Scientist: A phenylalanine sits among leucines and basic side chains on our target, a Fic family protein from Eubacteriales.

The target sequence is: MTSEDVHARMTTLLDEYNAADKHDLHGLAKFHADYETIHPFQDGNGRTGRLILFKECLKNDIIPFVVNDSRKAEYYHALNTAQTKQDYSLLERFFR

The starting design, a 64-residue minibinder, is: SLRALGERVDRLFDRFFDIAGRVLRKMRSGRRPSRREIDRVIRAADRTLRALARYYRRAAELAQ

The predicted pose of the binder on its target:
């Protein structure tokens, strides 16, 4: 994916996200999965995505999740399920 | 320089996760963070994202 494609897709995602004043757990899980699909993991540890998710969770009064090494495989499975099947239930469990 | 911007970005991420981690531990203990604590985390995130944008813009300019 080129940097121009990433920029365009991120603009669309943010515009759609910002159209609502408030987001629930499902909306945040979907946003996170869509962000990780568009934004390349070129920062090596996904810290940008984690920072954005933390910020957005706090804005919506939701407890942000943290992925440690022991939960990495579970997280990537949950992320893949959201991205391939649009089933966000596994990812939503991390917000607790 | 690009290296200096990258180091600043790294420091801002570290500061953000430090501040954010303290707020998260409070929330997980069942305590509600104050508006001021939440705003501090959001401001730290925004500062980090602005620095990151400057880093990417500089990297793109140098790649030409």
């Amino acid at each position: 994916m080129t940097s121009e494609d990433v920029h365009a897709r991120m603009t669309t995602l943010l515009d759609e996200y910002n159209a609502a004043d408030k987001h629930d757990l499902h909306g945040l899980a979907k946003f996170h999965a869509d962000y990780e699909t568009i934004h390349p993991f070129q920062d090596g540890n996904g810290r940008t995505g984690r920072l954005i998710l933390f910020k957005e969770c706090l804005k919506n009064d939701i407890i942000p999740f943290v992925v440690n090494d022991s939960r990495k495989a579970e997280y990537y499975h949950a992320l893949n399920t959201a991205q391939t099947k649009q089933d966000y239930s596994l990812l939503e469990r991390f917000f607790r | 320089s690009l290296r200096a911007l990258g180091e600043r970005v790294d420091r801002l991420f570290d500061r953000f996760f430090d501040i954010a981690g303290r707020v998260l531990r409070k929330m997980r203990s069942g305590r509600r963070p104050s508006r001021r604590e939440i705003d501090r985390v959001i401001r730290a995130a925004d500062r980090t994202l602005r620095a990151l944008a400057r880093y990417y813009r500089r990297a793109a300019e140098l790649a030409q």

How do they meet?

Colleague: Every structure and binding outcome here is computed, not measured. That phenylalanine is target F54, which forms a hydrophobic patch with L51 and L58. Both binder helices lie against it, while binder D10 and D46 form salt bridges with target R47 and K55, respectively.

Scientist: What happens to binding if we go with F16N+F17W?

Colleague: Predicted binding gets weaker. In the binder's first helix, F16 rests on target L51 and F54, whereas asparagine only grazes L51. Tryptophan at 17 keeps target L51 but trades R47 and R50 for F54, and binder Y56 gains hydrogen bonds to target D43. Lost hydrophobic cover may outweigh those gains, though neither change is isolated.

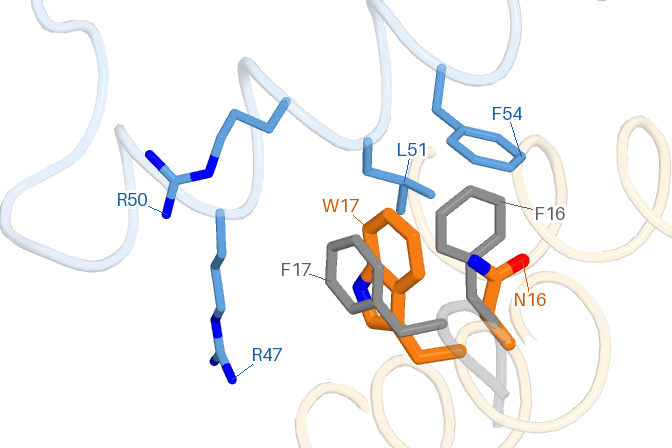
F16N+F17W, with old side chains gray, new ones orange, and target R47, R50, L51 and F54 blue. Here and below, any dashes link polar atoms that lie close in one sampled model; a bond that most other predictions lack is treated as absent in the text.

Scientist: Is it true that F16Y+A45L would leave binding unaffected?

Colleague: No, it is predicted to drop sharply. Binder F16 touches target L51 and F54, and A45, in the second helix, touches target L51 and K55. The mutant cannot be placed reliably. Both changes add bulk near the same target leucine, so crowding is plausible.

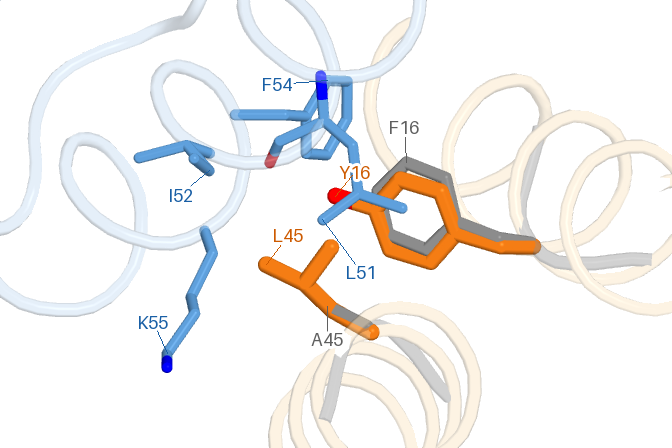
F16Y+A45L laid onto the earlier design's pose, beside target L51, I52, F54 and K55.

Scientist: Does L24K make this a better binder?

Colleague: No, a worse one in the predictions. Binder L24 reaches target F54 and the loop residues P64 and V66, while lysine retains only F54. A likely cost is bringing a charge against a nonpolar surface.

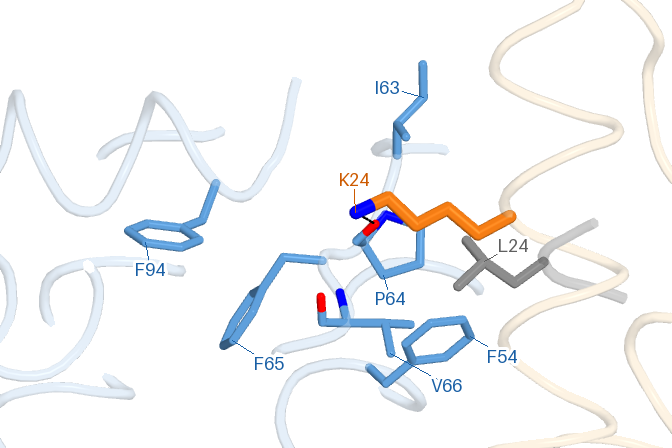
L24K beside target F54, I63, P64, F65, V66 and F94.

Scientist: With A20G, would you call the result a stronger or weaker binder?

Colleague: Stronger, as modelled, and it becomes the working design. Alanine presses against target F54, whereas glycine hardly meets it, and binder F17 loses target R50. Those losses don't explain a gain, though removing the methyl group may give the target's ring more room.

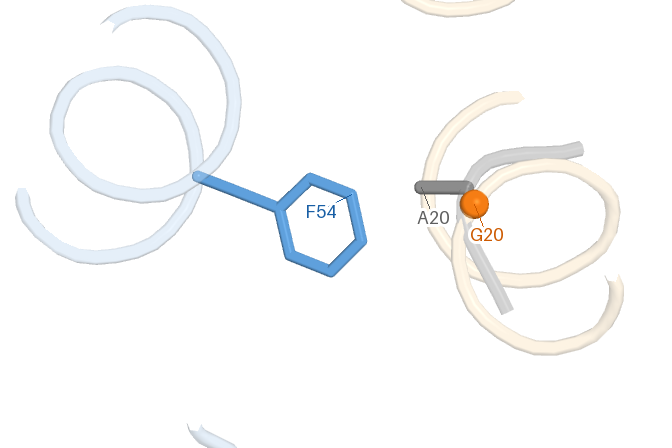
A20G beside target F54.

Scientist: What's the binding verdict on D10K+F16W?

Colleague: Unfavorable: much weaker predicted binding. Lysine replaces the binder aspartate paired with target R47, and tryptophan enlarges the ring lying on target L51 and F54. No dependable arrangement emerges. Charge repulsion, crowding or both could be responsible.

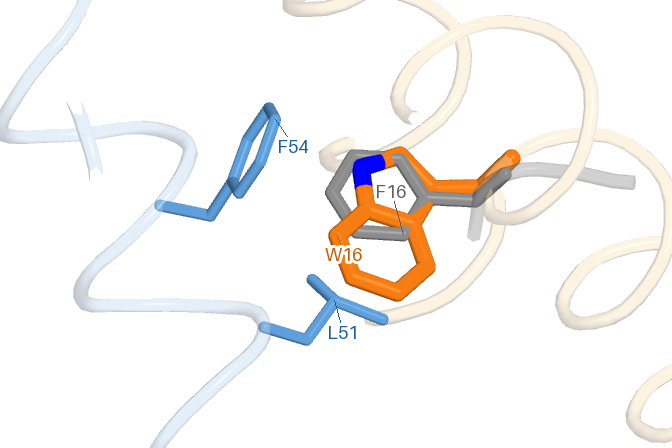
F16W beside target L51 and F54.

Scientist: What happens if we go with F13H+V41I?

Colleague: Computed binding gets far weaker. Binder F13 covers target R47, T48 and L51, and binder V41 meets target F54 and L58. Histidine is more polar than phenylalanine, and isoleucine larger than valine, but the mutant's placement is too uncertain to show which matters.

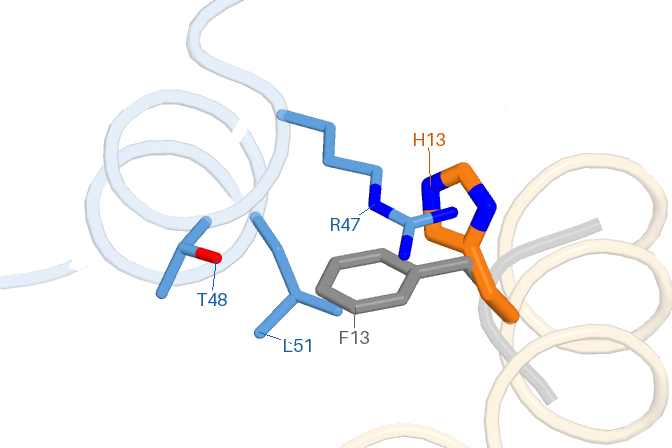
F13H laid onto the earlier design's pose, beside target R47, T48 and L51.

Scientist: Would L24A leave binding unaffected?

Colleague: Yes, essentially, by prediction. Alanine keeps target F54 but gives up P64 and V66, and binder I42 loses target K59. Lysine at 24 sheds the same loop contacts and fares worse, which points to its charge or length as the problem. The working design keeps L24.

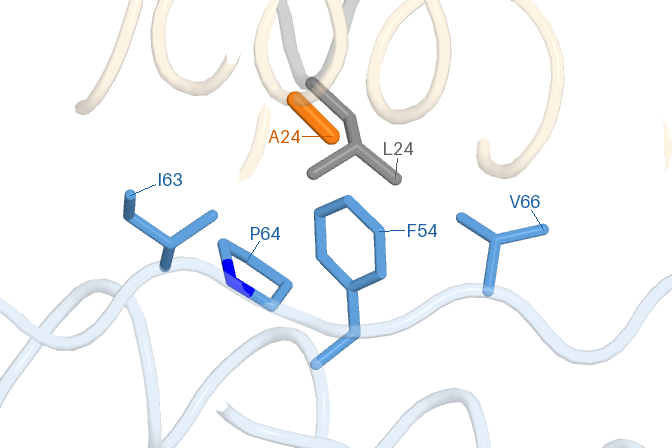
L24A beside target F54, I63, P64 and V66.

Scientist: Does F13I+L49I make it a better binder?

Colleague: No, predicted binding is about the same. Isoleucine at 13 holds target R47 but lets go of T48 and L51. At 49 it meets target L51 and I52, just as leucine does. Binder Y56 gains a hydrogen bond to the backbone of target F41, which may offset the losses. Neither change is kept.

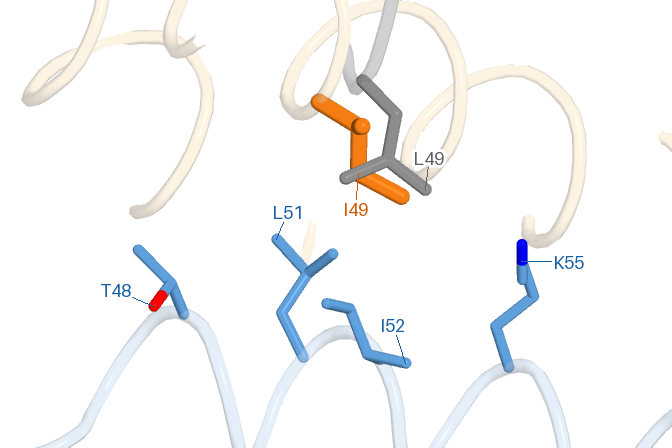
L49I beside target T48, L51, I52 and K55.

Scientist: Would L24Y+V41I give a stronger or weaker binder?

Colleague: Weaker, as computed. Tyrosine retains the leucine's partners and adds target I63 and F65. Isoleucine at 41 still meets target F54 and L58, but binder I42 loses target K55. The added bulk may disturb how the helices sit, so touching more of the target need not help.

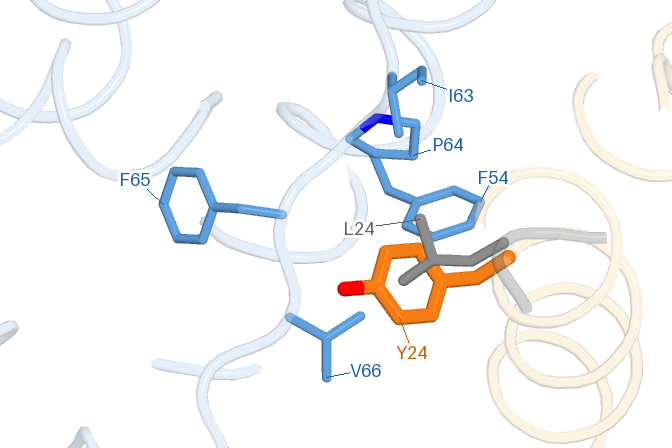
L24Y beside target F54, I63, P64, F65 and V66.

Scientist: What's the verdict on F17M+M27N?

Colleague: Unfavorable, with a large predicted loss. In the working design, F17 lies on target R47 and L51, and M27 on target L58, I63 and P64. The mutant has no trustworthy bound structure. Losing a ring at 17 and putting a short polar group at 27 could loosen the first helix at separate points.

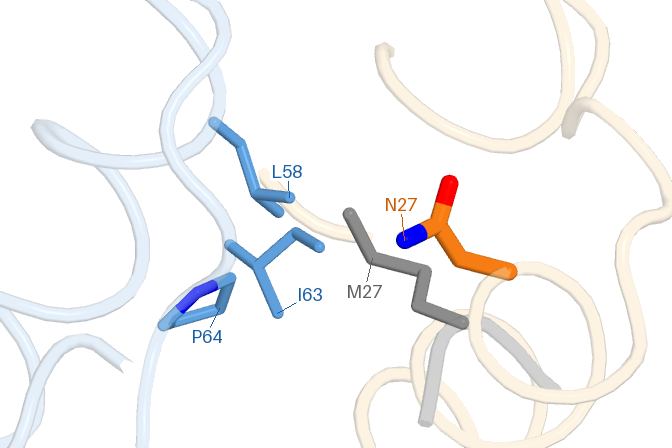
M27N beside target L58, I63 and P64.

Scientist: What happens to binding with G20V+L24N?

Colleague: It is expected to get much weaker. Valine restores the contact with target F54 that glycine scarcely makes, while asparagine at 24 loses F54 and only brushes target P64 and V66. That fits a need for space at 20 and a nonpolar group at 24, though their shares can't be separated.

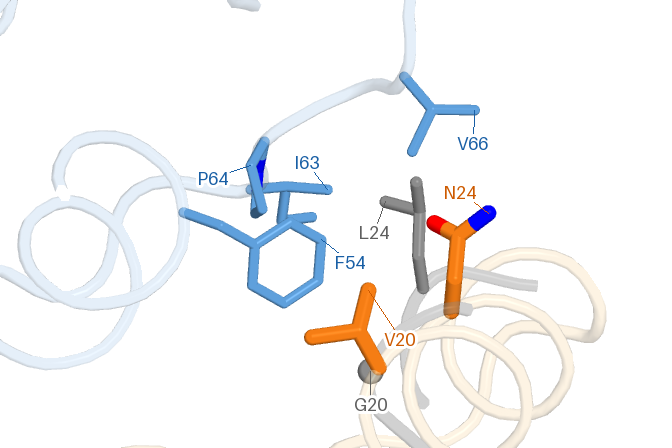
G20V+L24N beside target F54, I63, P64 and V66.

Scientist: Is it true that V23L+Y56K would leave binding unaffected?

Colleague: No, predicted binding rises, and both join A20G in the working design. Binder V23 has no consistent partner, but the longer leucine reaches target L58. At 56, tyrosine's contact with target F41 gives way to a lysine hydrogen bond with target Q42. Binder L24 also gains target F65, while binder L52 loses target F41. Either change could supply the benefit.

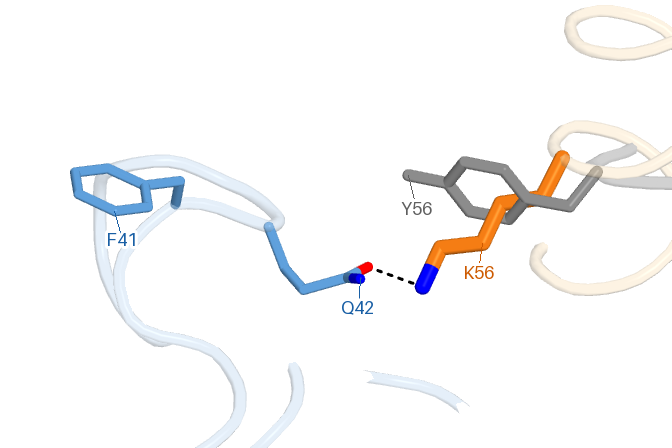
Y56K beside target F41 and Q42.

Scientist: Does K56Q make this a better binder?

Colleague: No, it's no different in the predictions. The hydrogen bond to target Q42 disappears, and both the glutamine and binder L52 settle against target F41. That bond therefore seems replaceable. K56 stays in the working design.

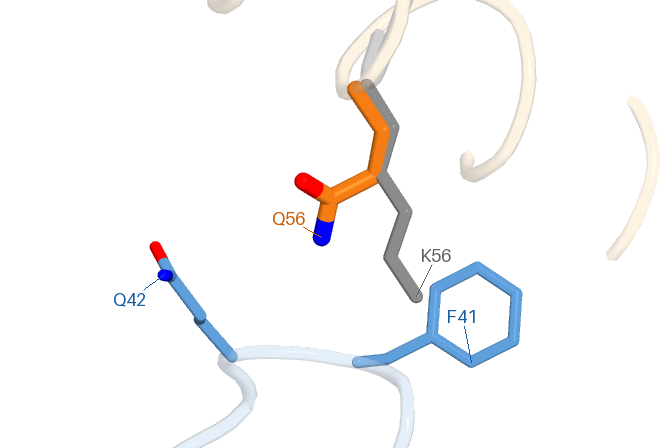
K56Q beside target F41 and Q42.

Scientist: With V41Q+L52R, would you call it stronger or weaker?

Colleague: Stronger, as modelled, and both changes are carried forward. Arginine keeps the leucine's contact with target T48 and adds a hydrogen bond to it, a sensible match for a partly polar threonine. Glutamine at 41 leaves target F54 but stays on L58. Binder F17 regains target R50, and binder I38 picks up target L58 as binder M27 loses it. The hydrogen bond may help, but the credit belongs to the pair.

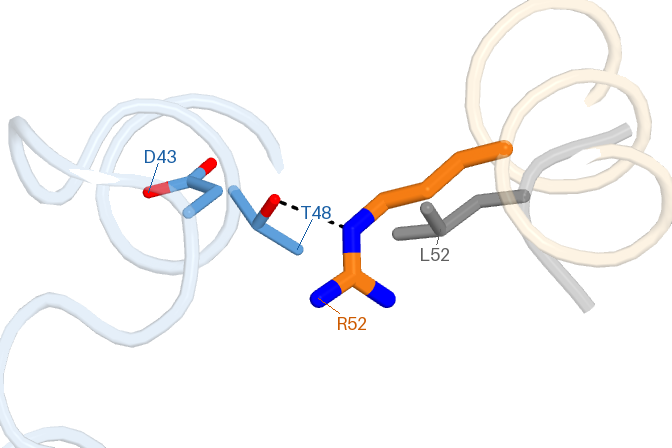
L52R beside target D43 and T48.

Scientist: What's the binding verdict on I42Y?

Colleague: Unfavorable: weaker predicted binding. Binder I42 spans target K55, L58 and K59, while tyrosine touches only the lysines. Binder I38 also loses target L58, and binder D46 loses its salt bridge to target K55. Binder M27 and Q41 recover target L58 and F54, respectively, but the ring seems to unsettle the second helix.

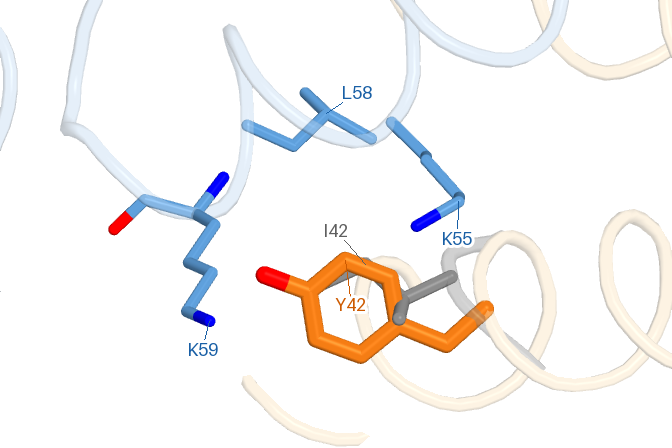
I42Y beside target K55, L58 and K59.

Scientist: What happens if we go with R32P?

Colleague: Predicted binding falls steeply. R32 sits in the loop joining the binder's helices and makes no lasting target contact, and the mutant has no reliable placement, so contacts don't explain this. Proline restricts the backbone and may distort the turn that aligns the helices.

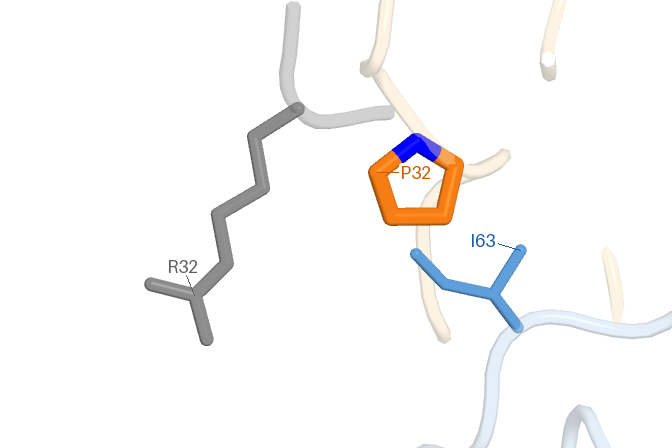
R32P laid onto the earlier design's pose, with target I63.

Scientist: Which design comes out best overall?

Colleague: The one carrying A20G+V23L+V41Q+L52R+Y56K, which has a confidently modelled interface and is predicted to bind far better than the start.

Its sequence is: SLRALGERVDRLFDRFFDIGGRLLRKMRSGRRPSRREIDRQIRAADRTLRARARYKRRAAELAQ

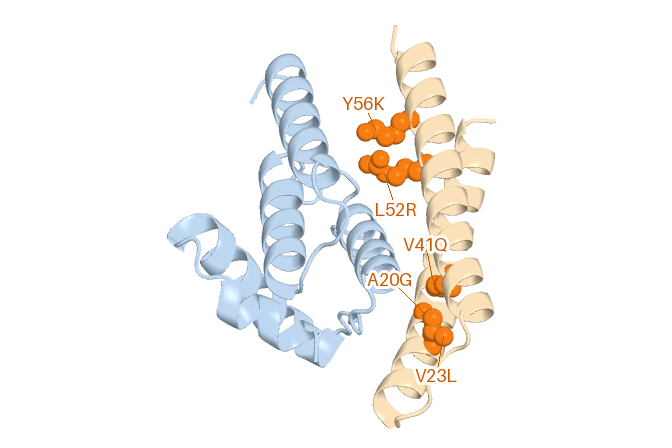
The whole final complex, with the target pale blue, the binder pale orange and side chains that differ from the start as orange spheres.

Scientist: So what does this target want from a binder?

Colleague: The predictions favor a hydrophobic core with polar edges. Binder F13, F16, F17, A45, T48 and L49 surround target L51, with isoleucines at 13 and 49 tolerated together. Opposite target F54, they favor keeping binder F16 and leaving room with glycine at 20. Binder L24 and M27 cover the target loop around P64, although alanine suffices at 24, and binder I38, Q41 and I42 meet target L58.

At the edges, the favored design keeps acidic D10 and D46 facing target R47 and K55, and a long hydrogen-bond donor, R52, at target T48. Binder Q41 and R52 are supported only as a pair, as are L23 and K56, neither of which holds a steady contact in the final complex.

The predictions disfavor lysine at binder position 24, tyrosine at 42 and proline at 32. Less certainly, because the evidence comes from paired changes, they discourage replacing F16 or F17, reversing the charge at 10, adding bulk at 20, 24 or 45, and putting polar side chains at 13, 24 or 27.